# Tuning a minibinder against a MoaD/ThiS family protein

The starting design is a 94-residue minibinder that lays two helices across the strands and C-terminal tail of its target, a MoaD/ThiS family protein from Streptosporangiales.

Target: MATGKIRYWAAAKEAAGVAEETYEAVTLGELMTKITQNRADLAHVVRRCSFLVDGSPVGKRPHDDVVLGDGATVEVLPPFAGG

Starting design: GLSAQQRRSLNNLLFMARANAETIARGLAEPRPDVRKLQRDLAFFATYIEAFEDRIREVAADMSDAERRFFERKLRRLKRLHRRYRRRIRRAAQ

Computed backbone of the complex, before any changes:
């Protein structure tokens, strides 16, 4: 089971109530499920966010296909391709 | 010097910041700019600049002088562009 840090920026930070937190998850999809449990505002915000895993953009890959290595840092940033 | 992963991370944030700037440029070029969308895009641009700056600081100890100059120059250019777009968007809102 991989552990790491998730960092929130802008609207995601406001919705999460913290700038960062630790997590235990194997995939980005599992991580998204965990951080949005009982956090309706964060759940809404992250649907439109961009994600980096160890500095690499996730892009359009299904989140369940994005494997998180041990110690991976996930960053939740504002929409990347909004226009 | 920077590791390959560190360099990729900086280059990805730089690319993403530039993409946000392009979105603003396109929005400003519209015959009737959507000011609310532009204000939102400007905030996104600022956040990507902050993330880029933060990553520079996080890896600064590993940078060569050439790498430091390169990324600091890019950061300065992004900040200037943000100020210019902020002014243009503010004028469009009046």
């Amino acid at each position: 089971m991989a552990t790491g840090k998730i960092r929130y920026w802008a609207a995601a930070k406001e919705a999460a109530g913290v700038a960062e937190e630790t997590y235990e998850a194997v995939t980005l999809g599992e991580l998204m499920t965990k951080i949005t449990q009982n956090r309706a505002d964060l759940a809404h915000v992250v649907r439109r966010c961009s994600f980096l895993v160890d500095g690499s953009p996730v892009g359009k890959r299904p989140h369940d296909d994005v494997v998180l290595g041990d110690g991976a840092t996930v960053e939740v940033l504002p929409p990347f391709a909004g226009g | 010097g920077l590791s390959a992963q560190q360099r990729r991370s900086l280059n990805n944030l730089l690319f993403m910041a530039r993409a946000n700037a392009e979105t603003i440029a396109r929005g400003l070029a519209e015959p009737r700019p959507d000011v609310r969308k532009l204000q939102r895009d400007l905030a996104f641009f600022a956040t990507y600049i902050e993330a880029f700056e933060d990553r520079i600081r996080e890896v600064a100890a590993d940078m060569s002088d050439a790498e430091r100059r390169f990324f600091e120059r890019k950061l300065r250019r992004l900040k200037r562009l943000h100020r210019r777009y902020r002014r243009r968007i503010r004028r469009a809102a009046q």

The binder's first helix meets target Leu52, Gly55, Pro57 and Phe80. Its second covers target Trp9 and Leu77 through Pro79, and forms salt bridges with target Arg7 and Glu75.

Every structure and outcome here reflects a computer's prediction of the interface, with nothing measured in a lab. Each variant is compared with the parent sequence, the best design up to that point. Residues belong to the binder unless marked as the target's.

## Lysine 37 to glutamate, tyrosine 48 to glutamine

Problem: What happens when helix 2 reverses a charge and trades a ring for an amide?

Solution: Predicted affinity decreases sharply, and no reliable complex emerges. Tyr48 had rested against target Leu77 and Pro78, hydrogen-bonding to the latter's backbone. Lys37 had no steady contact, so the tyrosine's loss is the likelier cause.

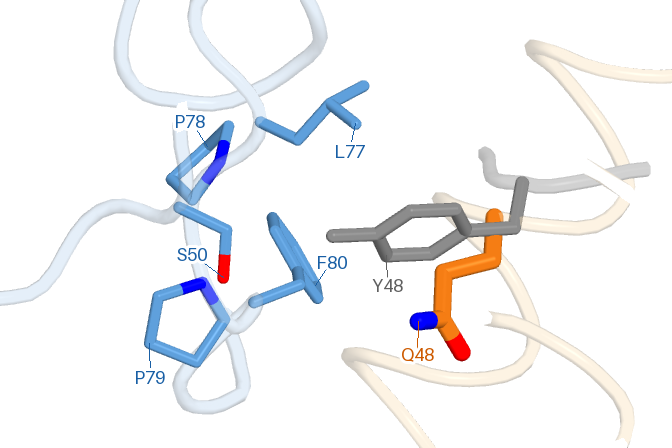
Tyrosine 48 to glutamine, with the old side chain gray, the new one orange, and target residues including Leu77 and Pro78 blue. These views use one predicted model apiece and draw its polar contacts as dashes; the text counts only contacts that most of the models share.

## Methionine 16 to alanine, alanine 19 to aspartate

Problem: Does helix 1 suit a smaller side chain and an added acid?

Solution: The variant comes out far behind in the prediction, its placement uncertain. Both original residues touched target Phe80, and Met16 also reached target Leu52. Either lost packing or a charge beside this greasy patch could be responsible.

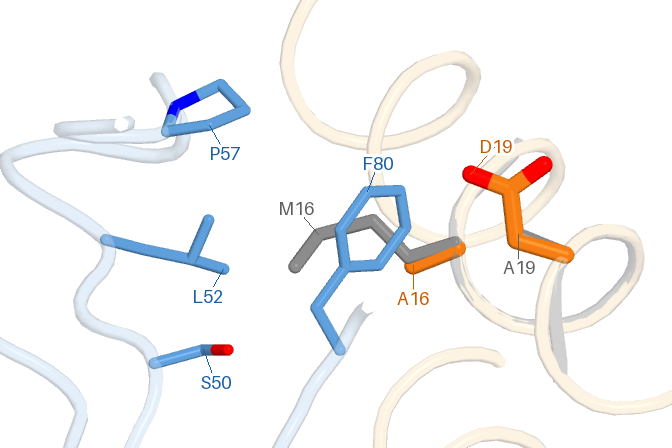
Methionine 16 to alanine and alanine 19 to aspartate, overlaid on the parent's pose near target Leu52 and Phe80.

## Methionine 16 to lysine

Problem: Can lysine stand in for the similarly long methionine?

Solution: Predicted affinity decreases greatly, and the binder finds no convincing position. Lysine ends in a charge, which probably suits target Leu52 and Phe80 much less than methionine's nonpolar tip.

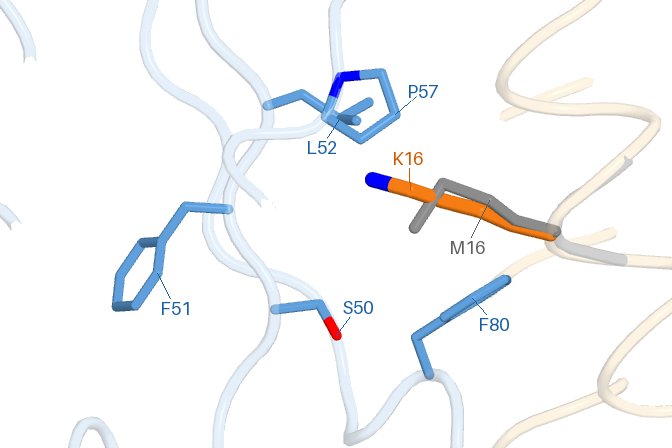
Methionine 16 to lysine, overlaid on the parent's pose near target Leu52, Pro57 and Phe80.

## Asparagine 20 to lysine, tyrosine 48 to phenylalanine

Problem: What follows from adding a charge and removing a hydroxyl?

Solution: This pair falls far behind in the prediction, without a dependable pose. Phenylalanine cannot make Tyr48's hydrogen bond to target Pro78, while lysine brings charge where Asn20 grazed target Pro79 and Phe80. Either could matter.

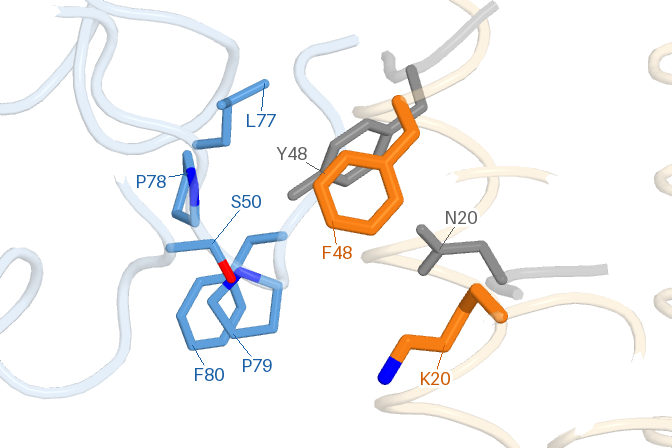
Asparagine 20 to lysine and tyrosine 48 to phenylalanine, with target Leu77 through Phe80.

## Leucine 13 to arginine

Problem: How does a long, basic side chain fare here?

Solution: Predicted affinity decreases steeply, and the docking becomes uncertain. Leu13 lay against target Leu52, so arginine probably forces a charge into a hydrophobic contact.

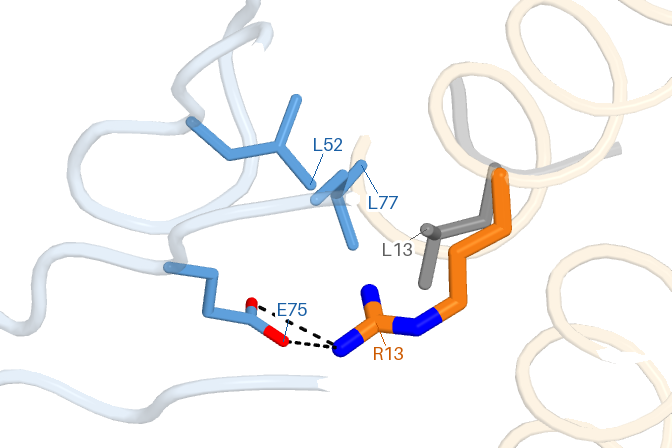
Leucine 13 to arginine, with target Leu52, Glu75 and Leu77.

## Methionine 16 to valine, asparagine 20 to methionine

Problem: What if methionine moves one helical turn along, leaving valine in its place?

Solution: The prediction puts this variant far behind. Both new residues touch target Phe80, but position 16 loses target Leu52 and Phe15 loses target Phe80. Asn12 also trades target Pro57 for new contacts with target Gly55 and Ser56. Methionine's reach at 16 may count alongside its greasiness, though neither mutation is isolated.

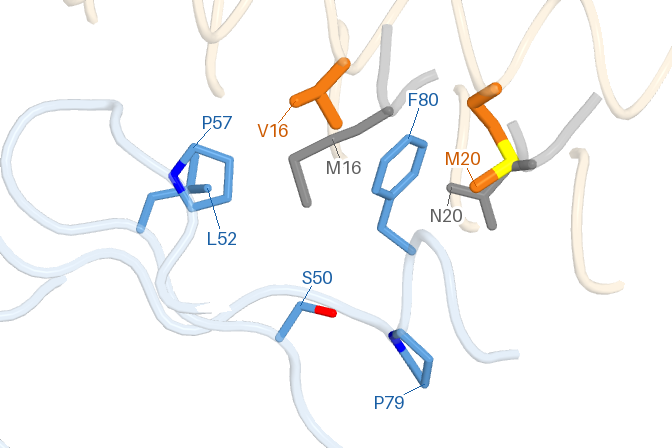
Methionine 16 to valine and asparagine 20 to methionine, with target Leu52, Pro57 and Phe80.

## Phenylalanine 44 to tyrosine

Problem: What does a hydroxyl on this ring do?

Solution: Predicted affinity increases, and Tyr44 enters the parent sequence. Either ring sits against target Pro78 and Pro79, a common aromatic pairing with proline, so the contacts do not explain the gain.

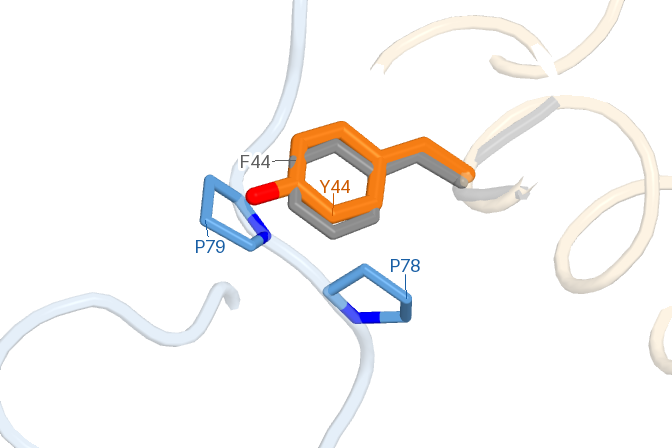
Phenylalanine 44 to tyrosine, with target Pro78 and Pro79.

## Serine 9 to threonine

Problem: Does an extra methyl group on helix 1 matter?

Solution: The variant comes out behind in the prediction. Thr9 settles against target Gly55, which serine only brushed, and Gln5 and Arg8 engage target Asp54. However, Met16 loses target Leu52 and Thr47 loses target Trp9, and these hydrophobic contacts may be worth more.

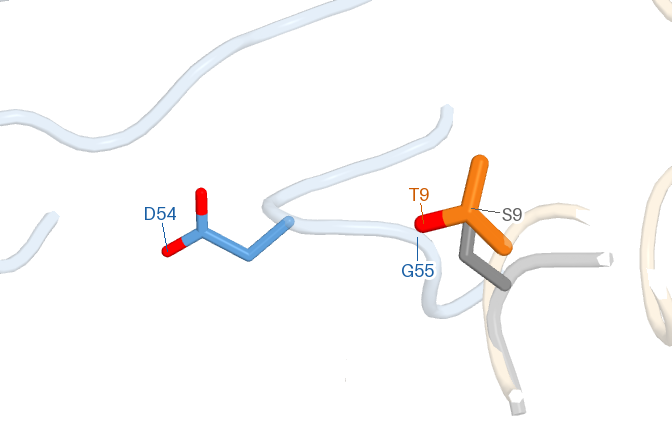
Serine 9 to threonine, with target Asp54 and Gly55.

## Alanine 19 to serine, tyrosine 48 to phenylalanine

Problem: What if helix 1 gains a hydroxyl while helix 2 gives one up?

Solution: Predicted affinity decreases sharply, leaving no trustworthy pose. Ala19 only skimmed target Phe80, whereas Tyr48 hydrogen-bonded to target Pro78. A second setback with Phe48 points toward that bond, although each involves another mutation.

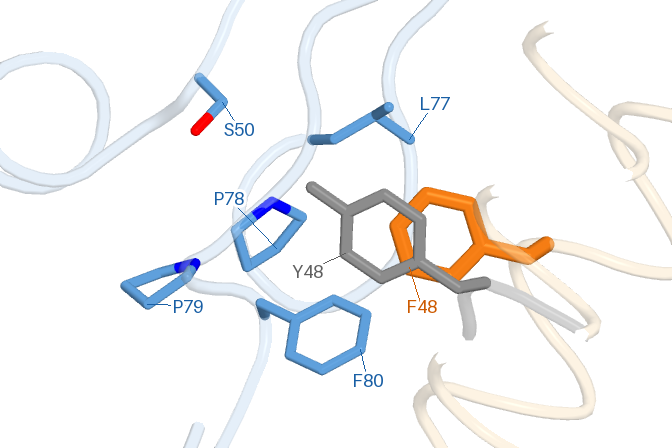
Tyrosine 48 to phenylalanine, with target Leu77 through Phe80.

## Alanine 43 to arginine

Problem: What does a large, charged replacement for this alanine change?

Solution: Predicted affinity holds about level, and the parent sequence stays. Neither residue contacts the target steadily, and Thr23's lost contact with target Ala81 seems to cost little.

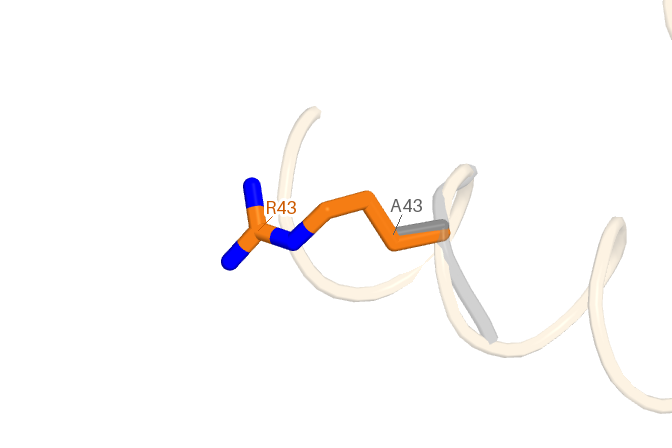
Alanine 43 to arginine, with no target residue near enough to draw.

## Glutamate 50 to phenylalanine

Problem: Does an aromatic ring suit the spot beside target Trp9?

Solution: It comes out far behind in the prediction, and the binder cannot be placed with confidence. Glu50 already leaned on that tryptophan. A rigid ring may fit worse than a flexible, polar chain, but the contacts leave the cause open.

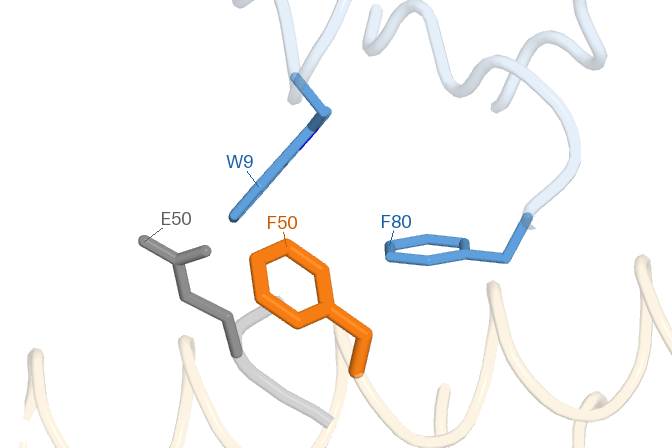
Glutamate 50 to phenylalanine, with target Trp9 and Phe80.

## Glutamine 5 to histidine, alanine 51 to methionine

Problem: How do an imidazole on helix 1 and a longer nonpolar chain on helix 2 fare?

Solution: The pair comes out ahead in the prediction, and both mutations are carried forward. Ala51 touched only target Trp9, while Met51 also reaches target Glu75 and Leu77, plausibly filling space over the strands. His5 hydrogen-bonds to target Asp54, which glutamine scarcely met.

The binder also shifts. Ser9 meets target Asp54, and Asn12 moves its hydrogen bond from the backbone of target Gly55 to that of target Asp54. Asn12 leaves target Pro57, and Leu13 leaves target Leu52.

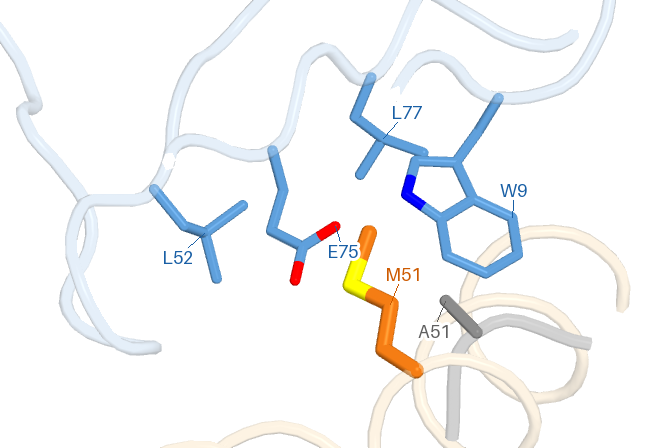
Alanine 51 to methionine, with target Trp9, Glu75 and Leu77.

## Aspartate 54 to leucine

Problem: What happens when this binder acid becomes a hydrocarbon?

Solution: Predicted affinity increases, and Leu54 joins the parent sequence. The binder's Asp54, originally salt-bridged to target Arg7, by now makes only glancing contact with target Arg7 and Trp9. Leucine nestles against both, probably benefiting from the arginine's carbon stem and the tryptophan's ring.

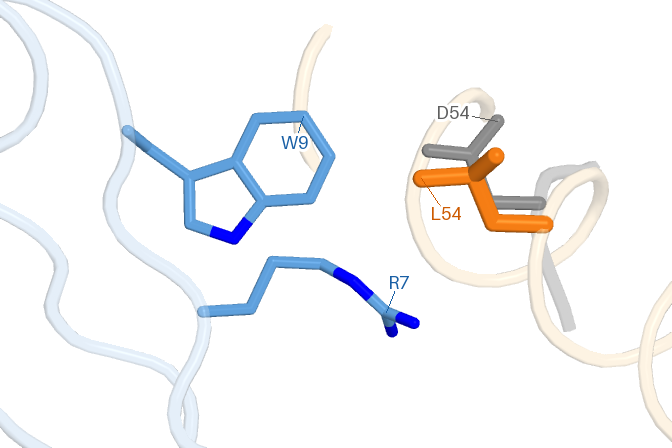
Aspartate 54 to leucine, with target Arg7 and Trp9.

## Leucine 10 to isoleucine, alanine 43 to arginine

Problem: How does Arg43 fare in the current parent sequence, paired with a leucine isomer?

Solution: The variant comes out ahead in the prediction, and both mutations are kept. Position 43 now touches target Phe80 as either alanine or arginine, position 10 has no steady target contact either way, and Arg36 loses target Gly82. Arginine can interact well with aromatic rings, but the gain cannot be assigned to either mutation.

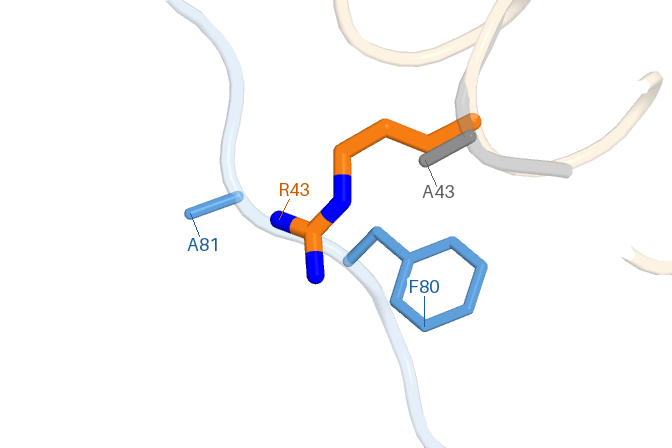
Alanine 43 to arginine, with target Phe80 and Ala81.

## Methionine 51 to alanine

Problem: What if position 51 reverts while His5 stays?

Solution: Predicted affinity decreases. Alanine keeps target Trp9 but loses target Glu75 and Leu77. The binder shifts, so Leu13 and Met16 regain target Leu52 while His5 and Asn12 lose their hydrogen bonds to target Asp54. This single mutation suggests that Met51 both adds packing and helps set the pose.

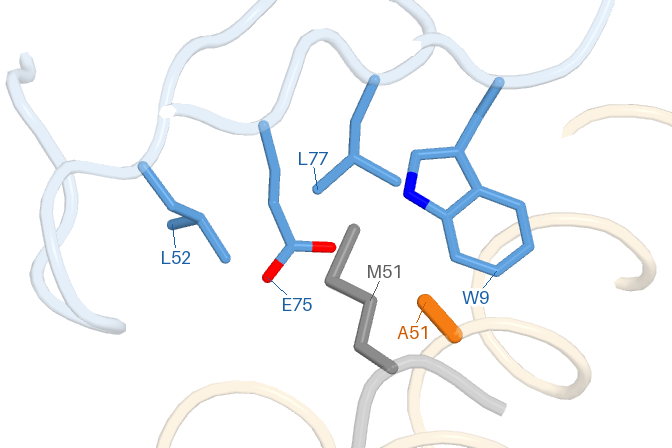
Methionine 51 to alanine, with target Trp9, Glu75 and Leu77.

## Tyrosine 44 to asparagine, tyrosine 48 to aspartate

Problem: Can small polar residues take over from the two tyrosines?

Solution: They land far behind in the prediction, with no credible docking. Tyr44 had covered target Leu77, Pro79 and Phe80, hydrogen-bonding to the last one's backbone, and Tyr48 had covered target Leu52 and Leu77. Short polar groups probably cannot replace that broad nonpolar contact.

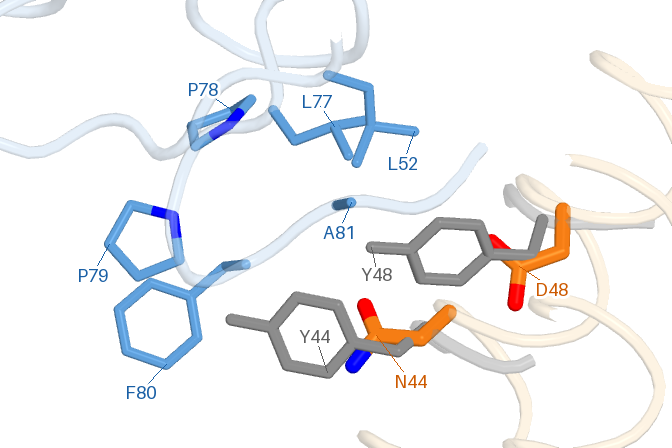
Tyrosine 44 to asparagine and tyrosine 48 to aspartate, with target Leu52, Leu77, Pro79 and Phe80.

## Asparagine 12 to serine, arginine 40 to leucine

Problem: What comes of shortening one polar residue and making another nonpolar?

Solution: Predicted affinity decreases greatly. Ser12 bonds to the backbone of target Gly55 instead of target Asp54. Leu40 still touches target Phe80 and Ala81 but lacks arginine's hydrogen bond to the backbone there. The bonds from His5 to target Asp54 and Gln39 to target Gly83 also vanish, so losses on both helices may contribute.

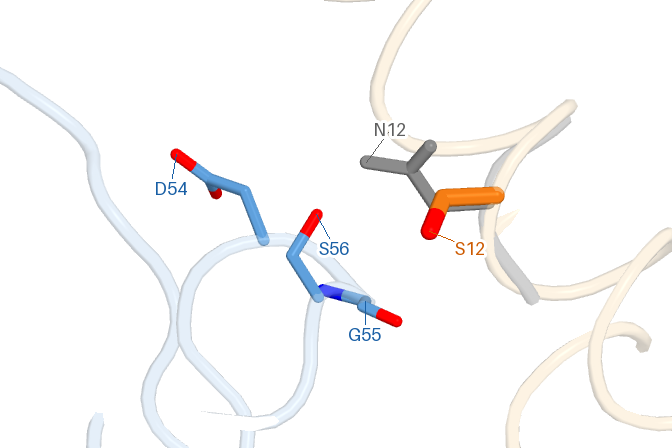
Asparagine 12 to serine, with target Asp54, Gly55 and Ser56.

## Glutamine 39 to arginine

Problem: Does a positive charge by the target's last residue make a difference?

Solution: The prediction is roughly a tie, and Gln39 stays. Both residues touch target Gly83 and hydrogen-bond to its backbone, apparently doing the same job.

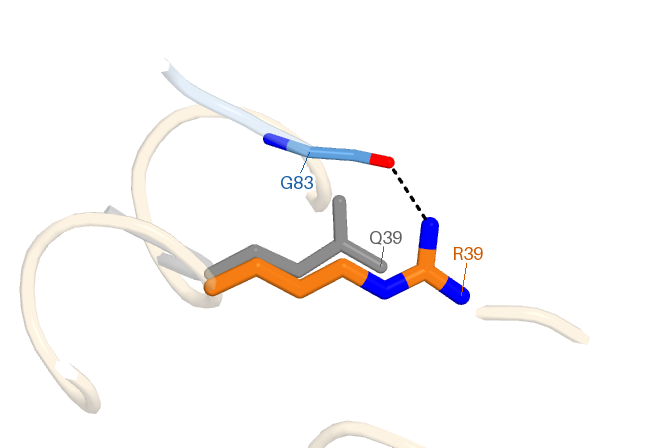
Glutamine 39 to arginine, with target Gly83.

## Glutamate 50 to arginine, glutamate 58 to arginine

Problem: How does helix 2 respond to two charge reversals?

Solution: The variant comes out far behind in the prediction. Position 50 keeps touching target Trp9, but position 58 loses its salt bridges to target Lys5 and Arg7. Arg58 pairs with target Glu20 and bonds to target Thr73, yet sits near the like charge of target Arg7. That reversal is the likelier cause, though it is not tested alone.

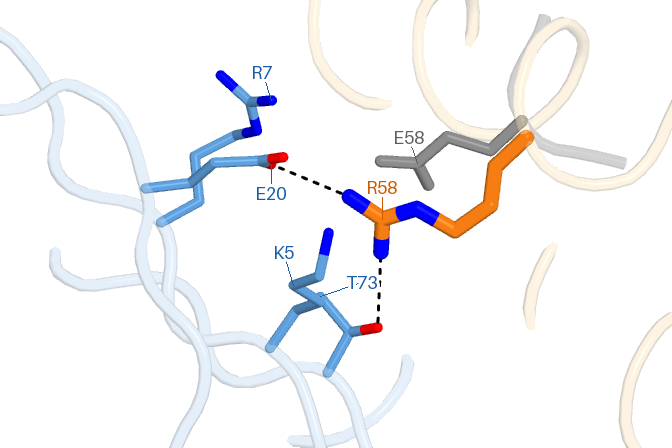
Glutamate 58 to arginine, with target Lys5, Arg7, Glu20 and Thr73.

## The final design and what the target wants

The best design overall: GLSAHQRRSINNLLFMARANAETIARGLAEPRPDVRKLQRDLRYFATYIEMFELRIREVAADMSDAERRFFERKLRRLKRLHRRYRRRIRRAAQ

It carries glutamine 5 to histidine, leucine 10 to isoleucine, alanine 43 to arginine, phenylalanine 44 to tyrosine, alanine 51 to methionine and aspartate 54 to leucine. It comes out far ahead of the start in the prediction, with a confidently modelled interface.

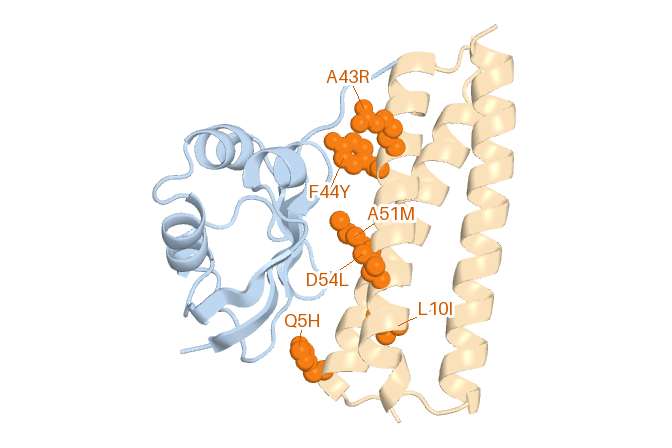
The final complex, with the target pale blue, the binder pale orange and side chains that differ from the start as orange spheres.

The predictions favor a nonpolar center, with Met51 and Leu54 over target Trp9 and its neighbors, and tyrosines at 44 and 48 around target Leu77. On helix 1 they favor keeping the hydrophobic Leu13 and Met16, which end up beside target Gly55 and Pro57.

Around that center, the favored designs have matched polar groups. His5 and Asn12 bond to target Asp54, Arg40 and either glutamine or arginine at 39 bond to the backbone of the target's tail, and an acid at 58 faces target Lys5 and Arg7. Much of this support comes from paired mutations, so individual contributions are less certain.

The predictions disfavor positive charge at 13 or 16, threonine at 9, phenylalanine at 50 and alanine at 51. They also disfavor replacing both tyrosines with small polar residues or reversing the charges at 50 and 58 together.